Nanobody design against Immunity protein 7 of a polymorphic toxin system from Oryzihumus leptocrescens

Target sequence: MPAGGHPDPTAYRAVEGRLRAATDRGAVLDDPSDTELLGLLEDIDAGEGSCLIVERLDDRSGQTYVQVLRTEADPGWEVEHRAGSPERHFHTVVGDIESAHHLVAGWALDRPDWLGSVPWTRVEFNP

Starting nanobody, numbered sequentially along the chain: EVQLVESGGGLVQAGGSLRLSCVASGITLGFRALAWYRQPPGNERDWVATIIRSSTSYADSVKGRFTVSRDNAKNTLYLQMNSLEPEDTATYYCWDIRKNIWGQGTLVTVSS

Predicted structure:
């Protein structure tokens, strides 16, 4: 496949919109669909793991991702997203799997309504 | 290169306590999703606990006895294990979920 000149290290690893979903039970899906993201959350809701992370791999710093933790606290789903740096890390809590899925899939598939659908709190990281 | 190094394992009597450490290098642990797993002798690795930032989840078998915490200044994840039982005997691993990076493990042996 021609690449317009010699390989650029960024181009050989560049992935437009490429996503990686991973769970704490060891599942890994590249470029997951809406339905696959729901399936991972359903596994977690059923007790097969507790967290899902979806990362945008084109940000090589690793600072662009969404993460979900199923907790026993009420409400039971913590969702966080990081928008490129530790200073842009946001947290919310939702009470059901449909809401968690809306946020995760909305973020992953770049939908227009997820960000404004819940109140986000900016989280400060202080080492 | 990213490394996770566990320590703090050893021999302990049933009912005793140990604190395991996982020191990271090459990454800042910060808000990263991390997990503890354990592998009993001759068995598969079992999930123990997960931490994301400050929120935690635990396997039913360890709830109330084990606590995960992190010290960001030391870039270290901890597993405090109390009321240890012989069934807790295992090699304990910390795991960076996103990078799929495991530590070398630290052996905990609980004698009855």
């Amino acid at each position: 496949m021609p690449a317009g000149g010699h390989p650029d290290p960024t181009a050989y690893r560049a992935v437009e919109g490429r996503l990686r979903a991973a769970t704490d039970r060891g599942a890994v899906l590249d470029d997951p669909s809406d339905t696959e993201l729901l399936g991972l959350l359903e596994d977690i809701d059923a007790g097969e793991g507790s967290c899902l992370i979806v990362e945008r791999l084109d940000d090589r710093s690793g600072q662009t991702y969404v993460q979900v933790l199923r907790t026993e606290a009420d409400p039971g789903w913590e969702v966080e997203h990081r928008a490129g740096s530790p200073e842009r890390h946001f947290h919310t809590v939702v009470g059901d799997i449909e809401s968690a899925h809306h946020l995760v899939a909305g973020w992953a598939l770049d939908r227009p309504d997820w960000l404004g659908s819940v109140p986000w709190t900016r989280v400060e990281f202080n080492p | 290169e990213v490394q996770l190094v566990e320590s703090g394992g050893g021999l302990v009597q049933a009912g005793g306590s140990l604190r395991l450490s996982c020191v990271a290098s090459g990454i800042t642990l910060g808000f990263r999703a991390l997990a503890w797993y354990r592998q009993p002798p001759g068995n598969e690795r079992d999930w123990v606990a997960t931490i994301i930032r400050s929120s935690t989840s635990y396997a039913d078998s360890v709830k109330g006895r084990f606590t995960v915490s992190r010290d960001n200044a030391k870039n270290t994840l901890y597993l405090q294990m109390n009321s240890l039982e012989p069934e807790d005997t295992a090699t304990y691993y910390c795991w960076d979920i996103r990078k799929n990076i495991w530590g070398q493990g630290t052996l905990v042996t609980v004698s009855s």

All structures here were modeled, and every effect on binding is a prediction drawn from them, not a measurement.

Round 1. F31->R, in the binder's CDR1, ranked far worse than the starting design. F31 had packed against target H89, V123 and F125, whereas the variant could not be placed reliably. A positive charge may be unwelcome so near target R82.

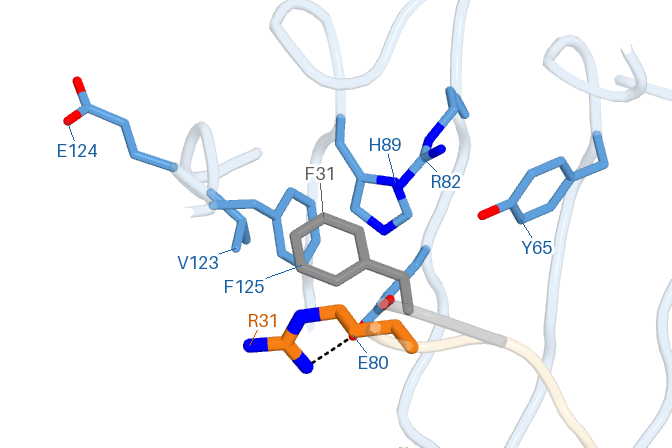
F31->R near target R82, H89, V123 and F125, with the old side chain gray, the new one orange and target residues blue. Dashes in these pictures mark polar contacts in a single prediction; only those that persist from model to model count as bonds in the text.

Round 2. W95->K, in CDR3, gave a poorer predicted binder. The tryptophan had rested against target D24, and lysine made no lasting contact despite its complementary charge. Binder Y37 and W47 packed against D24 instead, but a broad ring at 95 seemed to serve this loop better.

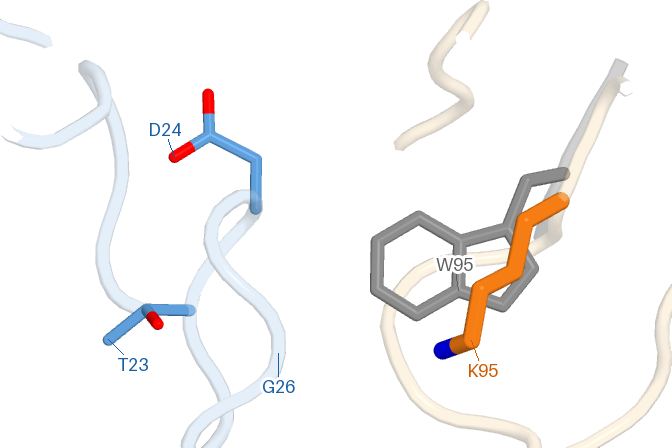
W95->K with target T23, D24 and G26.

Round 3. T50->I in CDR2 and R98->Y in CDR3 together ranked far worse. T50 had hydrogen-bonded to target D24, while R98 had formed a salt bridge with target E55 and a hydrogen bond to the G62 backbone. The pair removed a hydroxyl and a charge, and no dependable binding mode emerged.

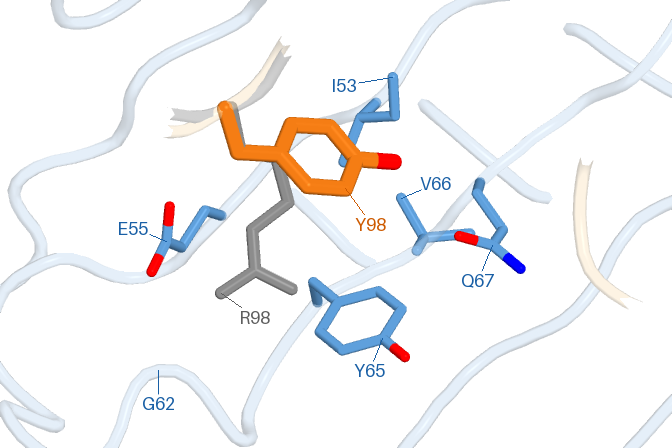
R98->Y, laid onto the earlier design's pose, with target I53, E55, G62 and Y65.

Round 4. With F31->D and the CDR2 substitution S55->K, the design ranked better and became the best design so far. D31 gave up packing on target H89 and V123, kept F125 and formed a salt bridge with R82. K55 still lay against target L69 and replaced serine's hydrogen bond to E78 with salt bridges to D74 and E78. Both matched nearby charges, so either could have driven the gain.

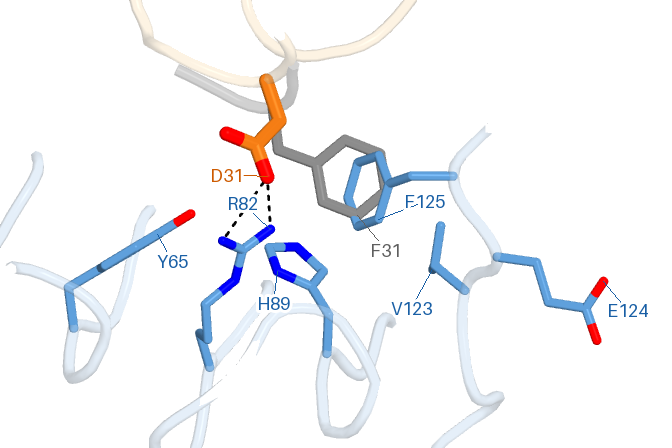
F31->D with target R82, H89, V123 and F125.

Round 5. T50->D with S57->A, both in CDR2, made a far poorer predicted binder. D50 replaced the hydrogen bond to target D24 with a like charge close by, which was probably repulsive. A57 lacked the hydroxyl that had bonded to target S50, and binder R98 lost its salt bridge to target E55.

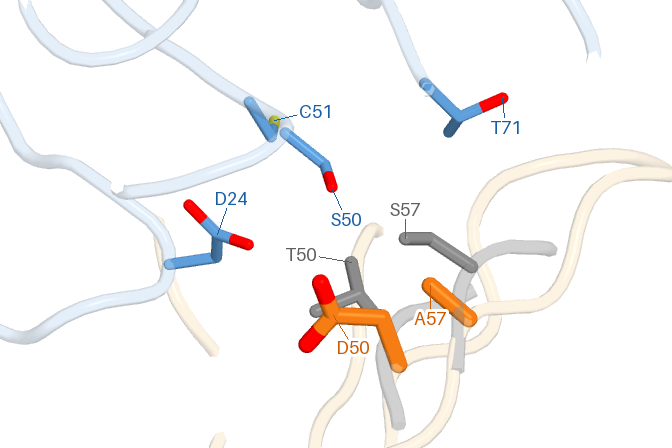
T50->D and S57->A with target D24, S50, C51 and T71.

Round 6. D31->N alone ranked worse. Asparagine still packed against target F125 but lost the salt bridge to R82. Since the two side chains are similar in size, this suggested that the negative charge itself mattered.

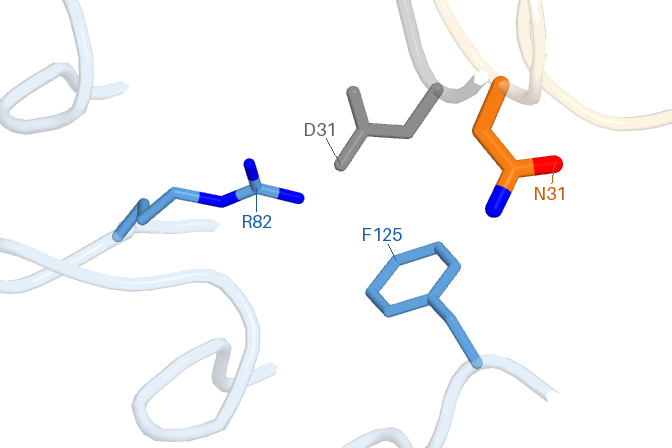
D31->N with target R82 and F125.

Round 7. Combining K55->S and R98->N produced a poorer predicted binder. S55 only grazed target L69 and made no salt bridge to D74 or E78. N98 kept contact with target I53 but no longer reached E55, G62 or Y65. Short, neutral side chains apparently served these acidic patches less well, though their effects were not separated.

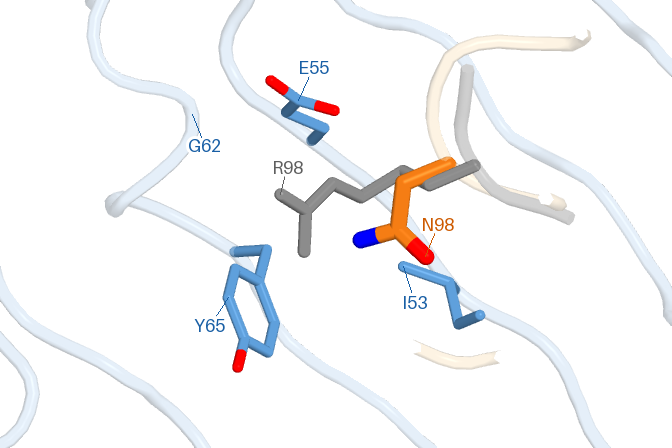
R98->N with target I53, E55, G62 and Y65.

Round 8. D31->N, paired with R53->N in CDR2, ranked worse. The salt bridge to target R82 disappeared again. N53 made a hydrogen bond to target E80 in place of arginine's salt bridge and lost the packing on V123 and F125. Because D31->N had ranked worse alone, the cost of N53 remained uncertain.

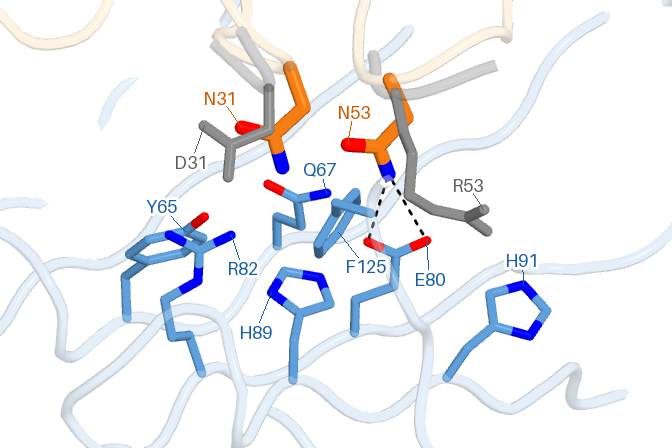
R53->N and D31->N with target E80, R82 and F125.

Round 9. A33->P, in CDR1, yielded a better predicted binder and was carried forward. Alanine had only brushed target I53 in the best design so far, whereas proline packed against it. Binder W95 gained contact with target G26, although binder K99 lost a salt bridge to target E55. The ring probably improved the nonpolar fit and may have stiffened the loop.

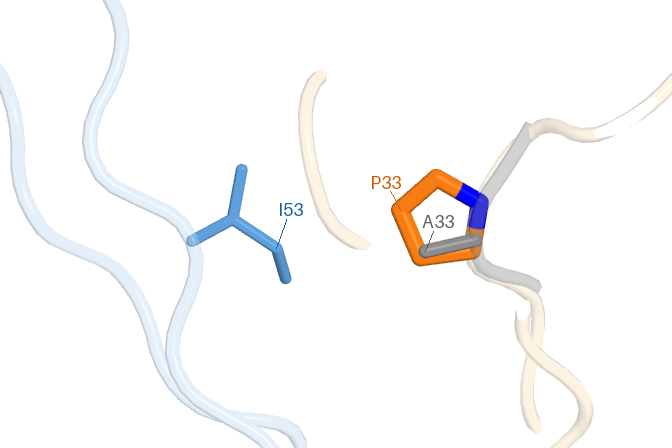
A33->P with target I53.

Round 10. The variant carrying D31->S and the CDR3 substitution I97->Q ranked far worse. D31 had paired with target R82 and I97 had packed against target D24. With the charge gone and the nonpolar side chain made polar, the modeled complex was too uncertain to read new contacts from.

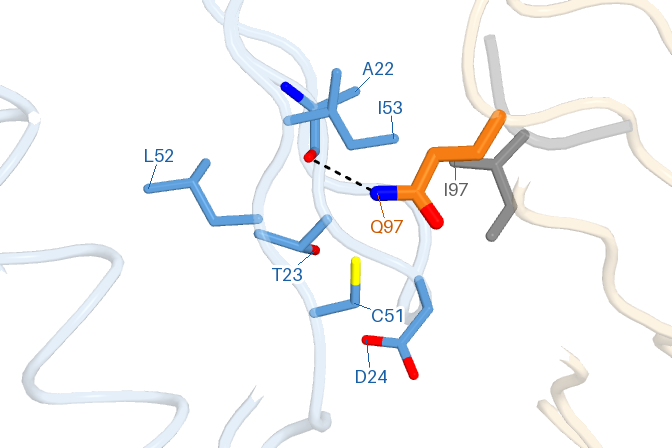
I97->Q with target A22, D24 and I53.

Round 11. R53->K and R98->K gave a far poorer predicted binder, even though both kept their charge. K53 formed salt bridges with target E78 and E80 but no longer packed on V123 or F125. K98 kept the hydrogen bond to the target's G62 backbone but lost the E55 salt bridge, and binder D31 lost its own to target R82. Arginine's longer reach and flat guanidinium group may matter at one or both positions.

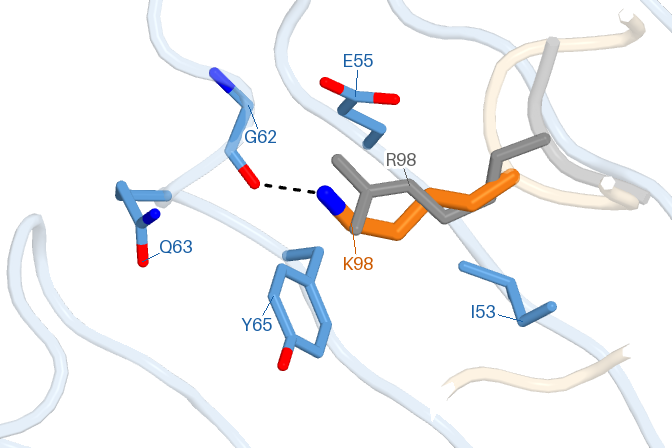
R98->K with target I53, E55, G62 and Y65.

Round 12. P33->E together with R98->L ranked far worse. E33 still packed on target I53 and added a hydrogen bond to Y65. L98 lay against target I53 and E55, but could supply neither the salt bridge to E55 nor the hydrogen bond to G62. Those losses, or a charge placed against the nonpolar I53, may have outweighed the new bond.

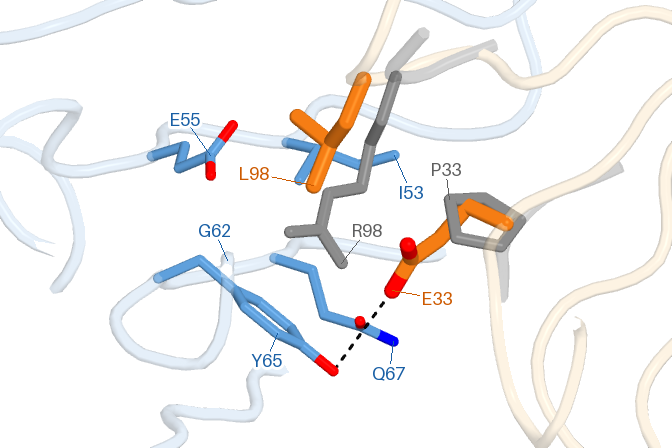
R98->L and P33->E with target I53, E55, G62 and Y65.

Round 13. G30->R, in CDR1, was a poorer predicted binder. Glycine had made no consistent contact, while arginine packed on target F125. Binder K99 regained its salt bridge to target E55, and binder I52 shifted from target Q67 to C51. These contacts did not explain the decline, though the loop may have needed glycine's flexibility.

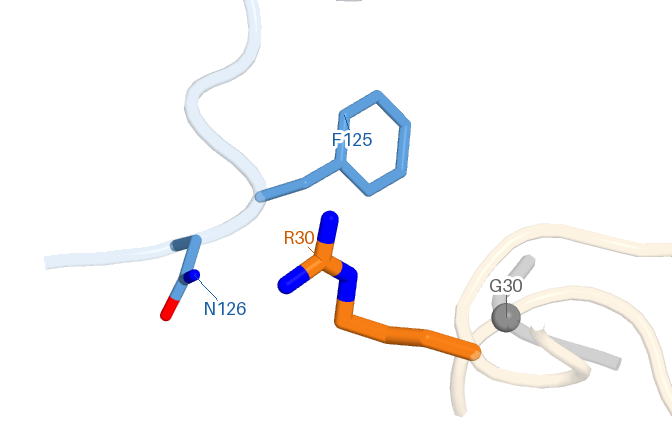
G30->R with target F125 and N126.

Round 14. D31->E ranked worse. Glutamate packed against target F125 but did not keep the salt bridge to R82. Taken with round 6, this suggested that the pairing needed aspartate's length as well as its charge.

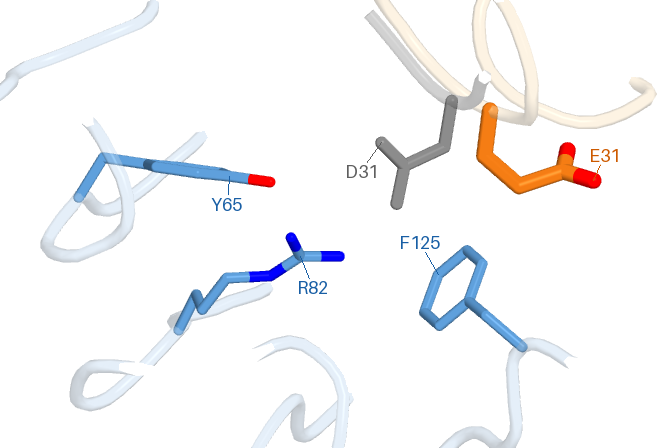
D31->E with target Y65, R82 and F125.

Round 15. A far poorer predicted binder came from D31->L with T50->E, and its position on the target was unresolved. Leucine could not replace the salt bridge to target R82, and glutamate put an acid where threonine had hydrogen-bonded to target D24. Repulsion was plausible, as in round 5, but neither round isolated position 50.

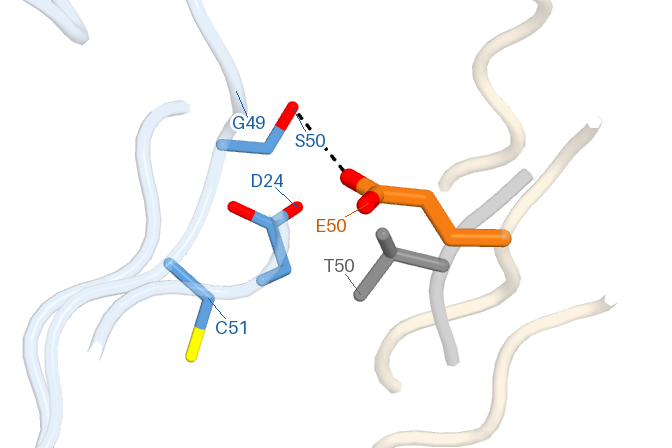
T50->E with target D24, G49, S50 and C51.

Round 16. T56->Q in CDR2, combined with R98->L, ranked far worse. Position 56 only skimmed target T71 before and after. L98 again lacked arginine's bonds to target E55 and G62, and binder I52 came away from target Q67 and L69. The similar result in round 12 made L98 the likelier cause.

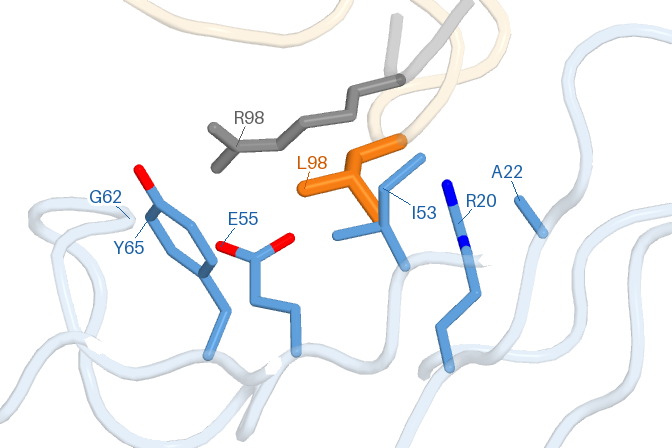
R98->L with target I53, E55, G62 and Y65.

Round 17. On its own, K55->F made a far poorer predicted binder. The ring packed against target S50, L69 and T71, but lysine's salt bridge to E78 was gone, and binder I52 lost contact with target Q67. Extra packing apparently could not replace a polar partner for E78, which both serine and lysine had provided.

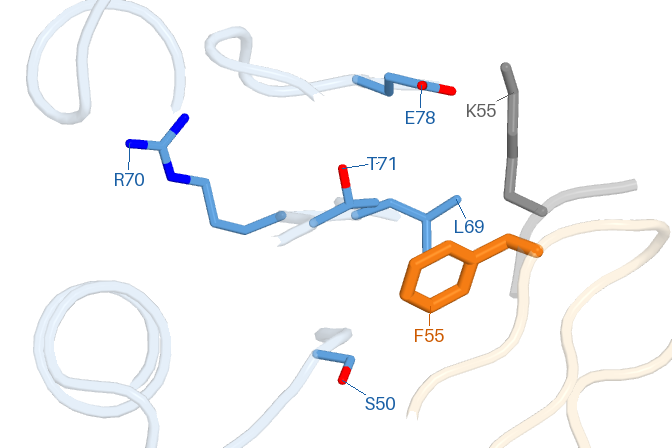
K55->F with target S50, L69, T71 and E78.

Round 18. K55->R with S57->T ranked better, and both substitutions were kept. R55 preserved the L69 contact and E78 salt bridge on the target and added packing against E78. T57 kept the hydrogen bond to target S50 and packed on that residue in place of T71. Binder R53 lost some packing, including on target F125. Each substitution retained a polar interaction while adding bulk, and either may account for the gain.

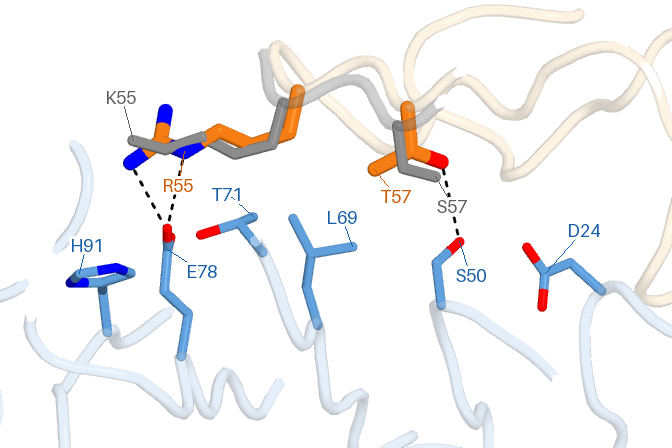
K55->R and S57->T with target S50, L69, T71 and E78.

The best design overall came from round 18 and carried F31->D, A33->P, S55->R and S57->T. It ranked far better than the start, with a confidently modeled interface.

Final sequence: EVQLVESGGGLVQAGGSLRLSCVASGITLGDRPLAWYRQPPGNERDWVATIIRSRTTYADSVKGRFTVSRDNAKNTLYLQMNSLEPEDTATYYCWDIRKNIWGQGTLVTVSS

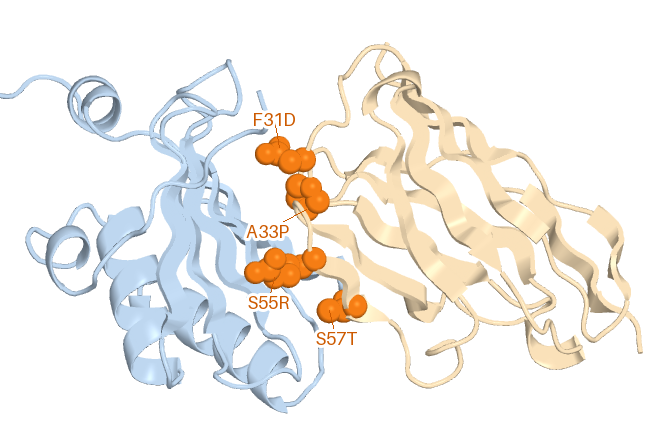
The final complex, with the target pale blue, the binder pale orange and side chains that differ from the start as orange spheres.

The predictions favored matched charges around a nonpolar patch. On the binder, this meant aspartate at 31 facing target R82, and arginines at 53, 55 and 98 facing target E80, E78 and E55. Proline at 33 covered target I53, and binder I52 lay against target C51, Q67 and L69. Binder W95 and I97 packed against target D24, while threonines at 50 and 57 hydrogen-bonded to target D24 and S50.

Single substitutions argued against arginine at 30 or 31, asparagine or glutamate at 31, phenylalanine at 55 and lysine at 95. Paired substitutions suggested, less firmly, avoiding acids at 50 and keeping R53, I97 and R98. Added contacts were seldom favored when they came at the cost of an established salt bridge.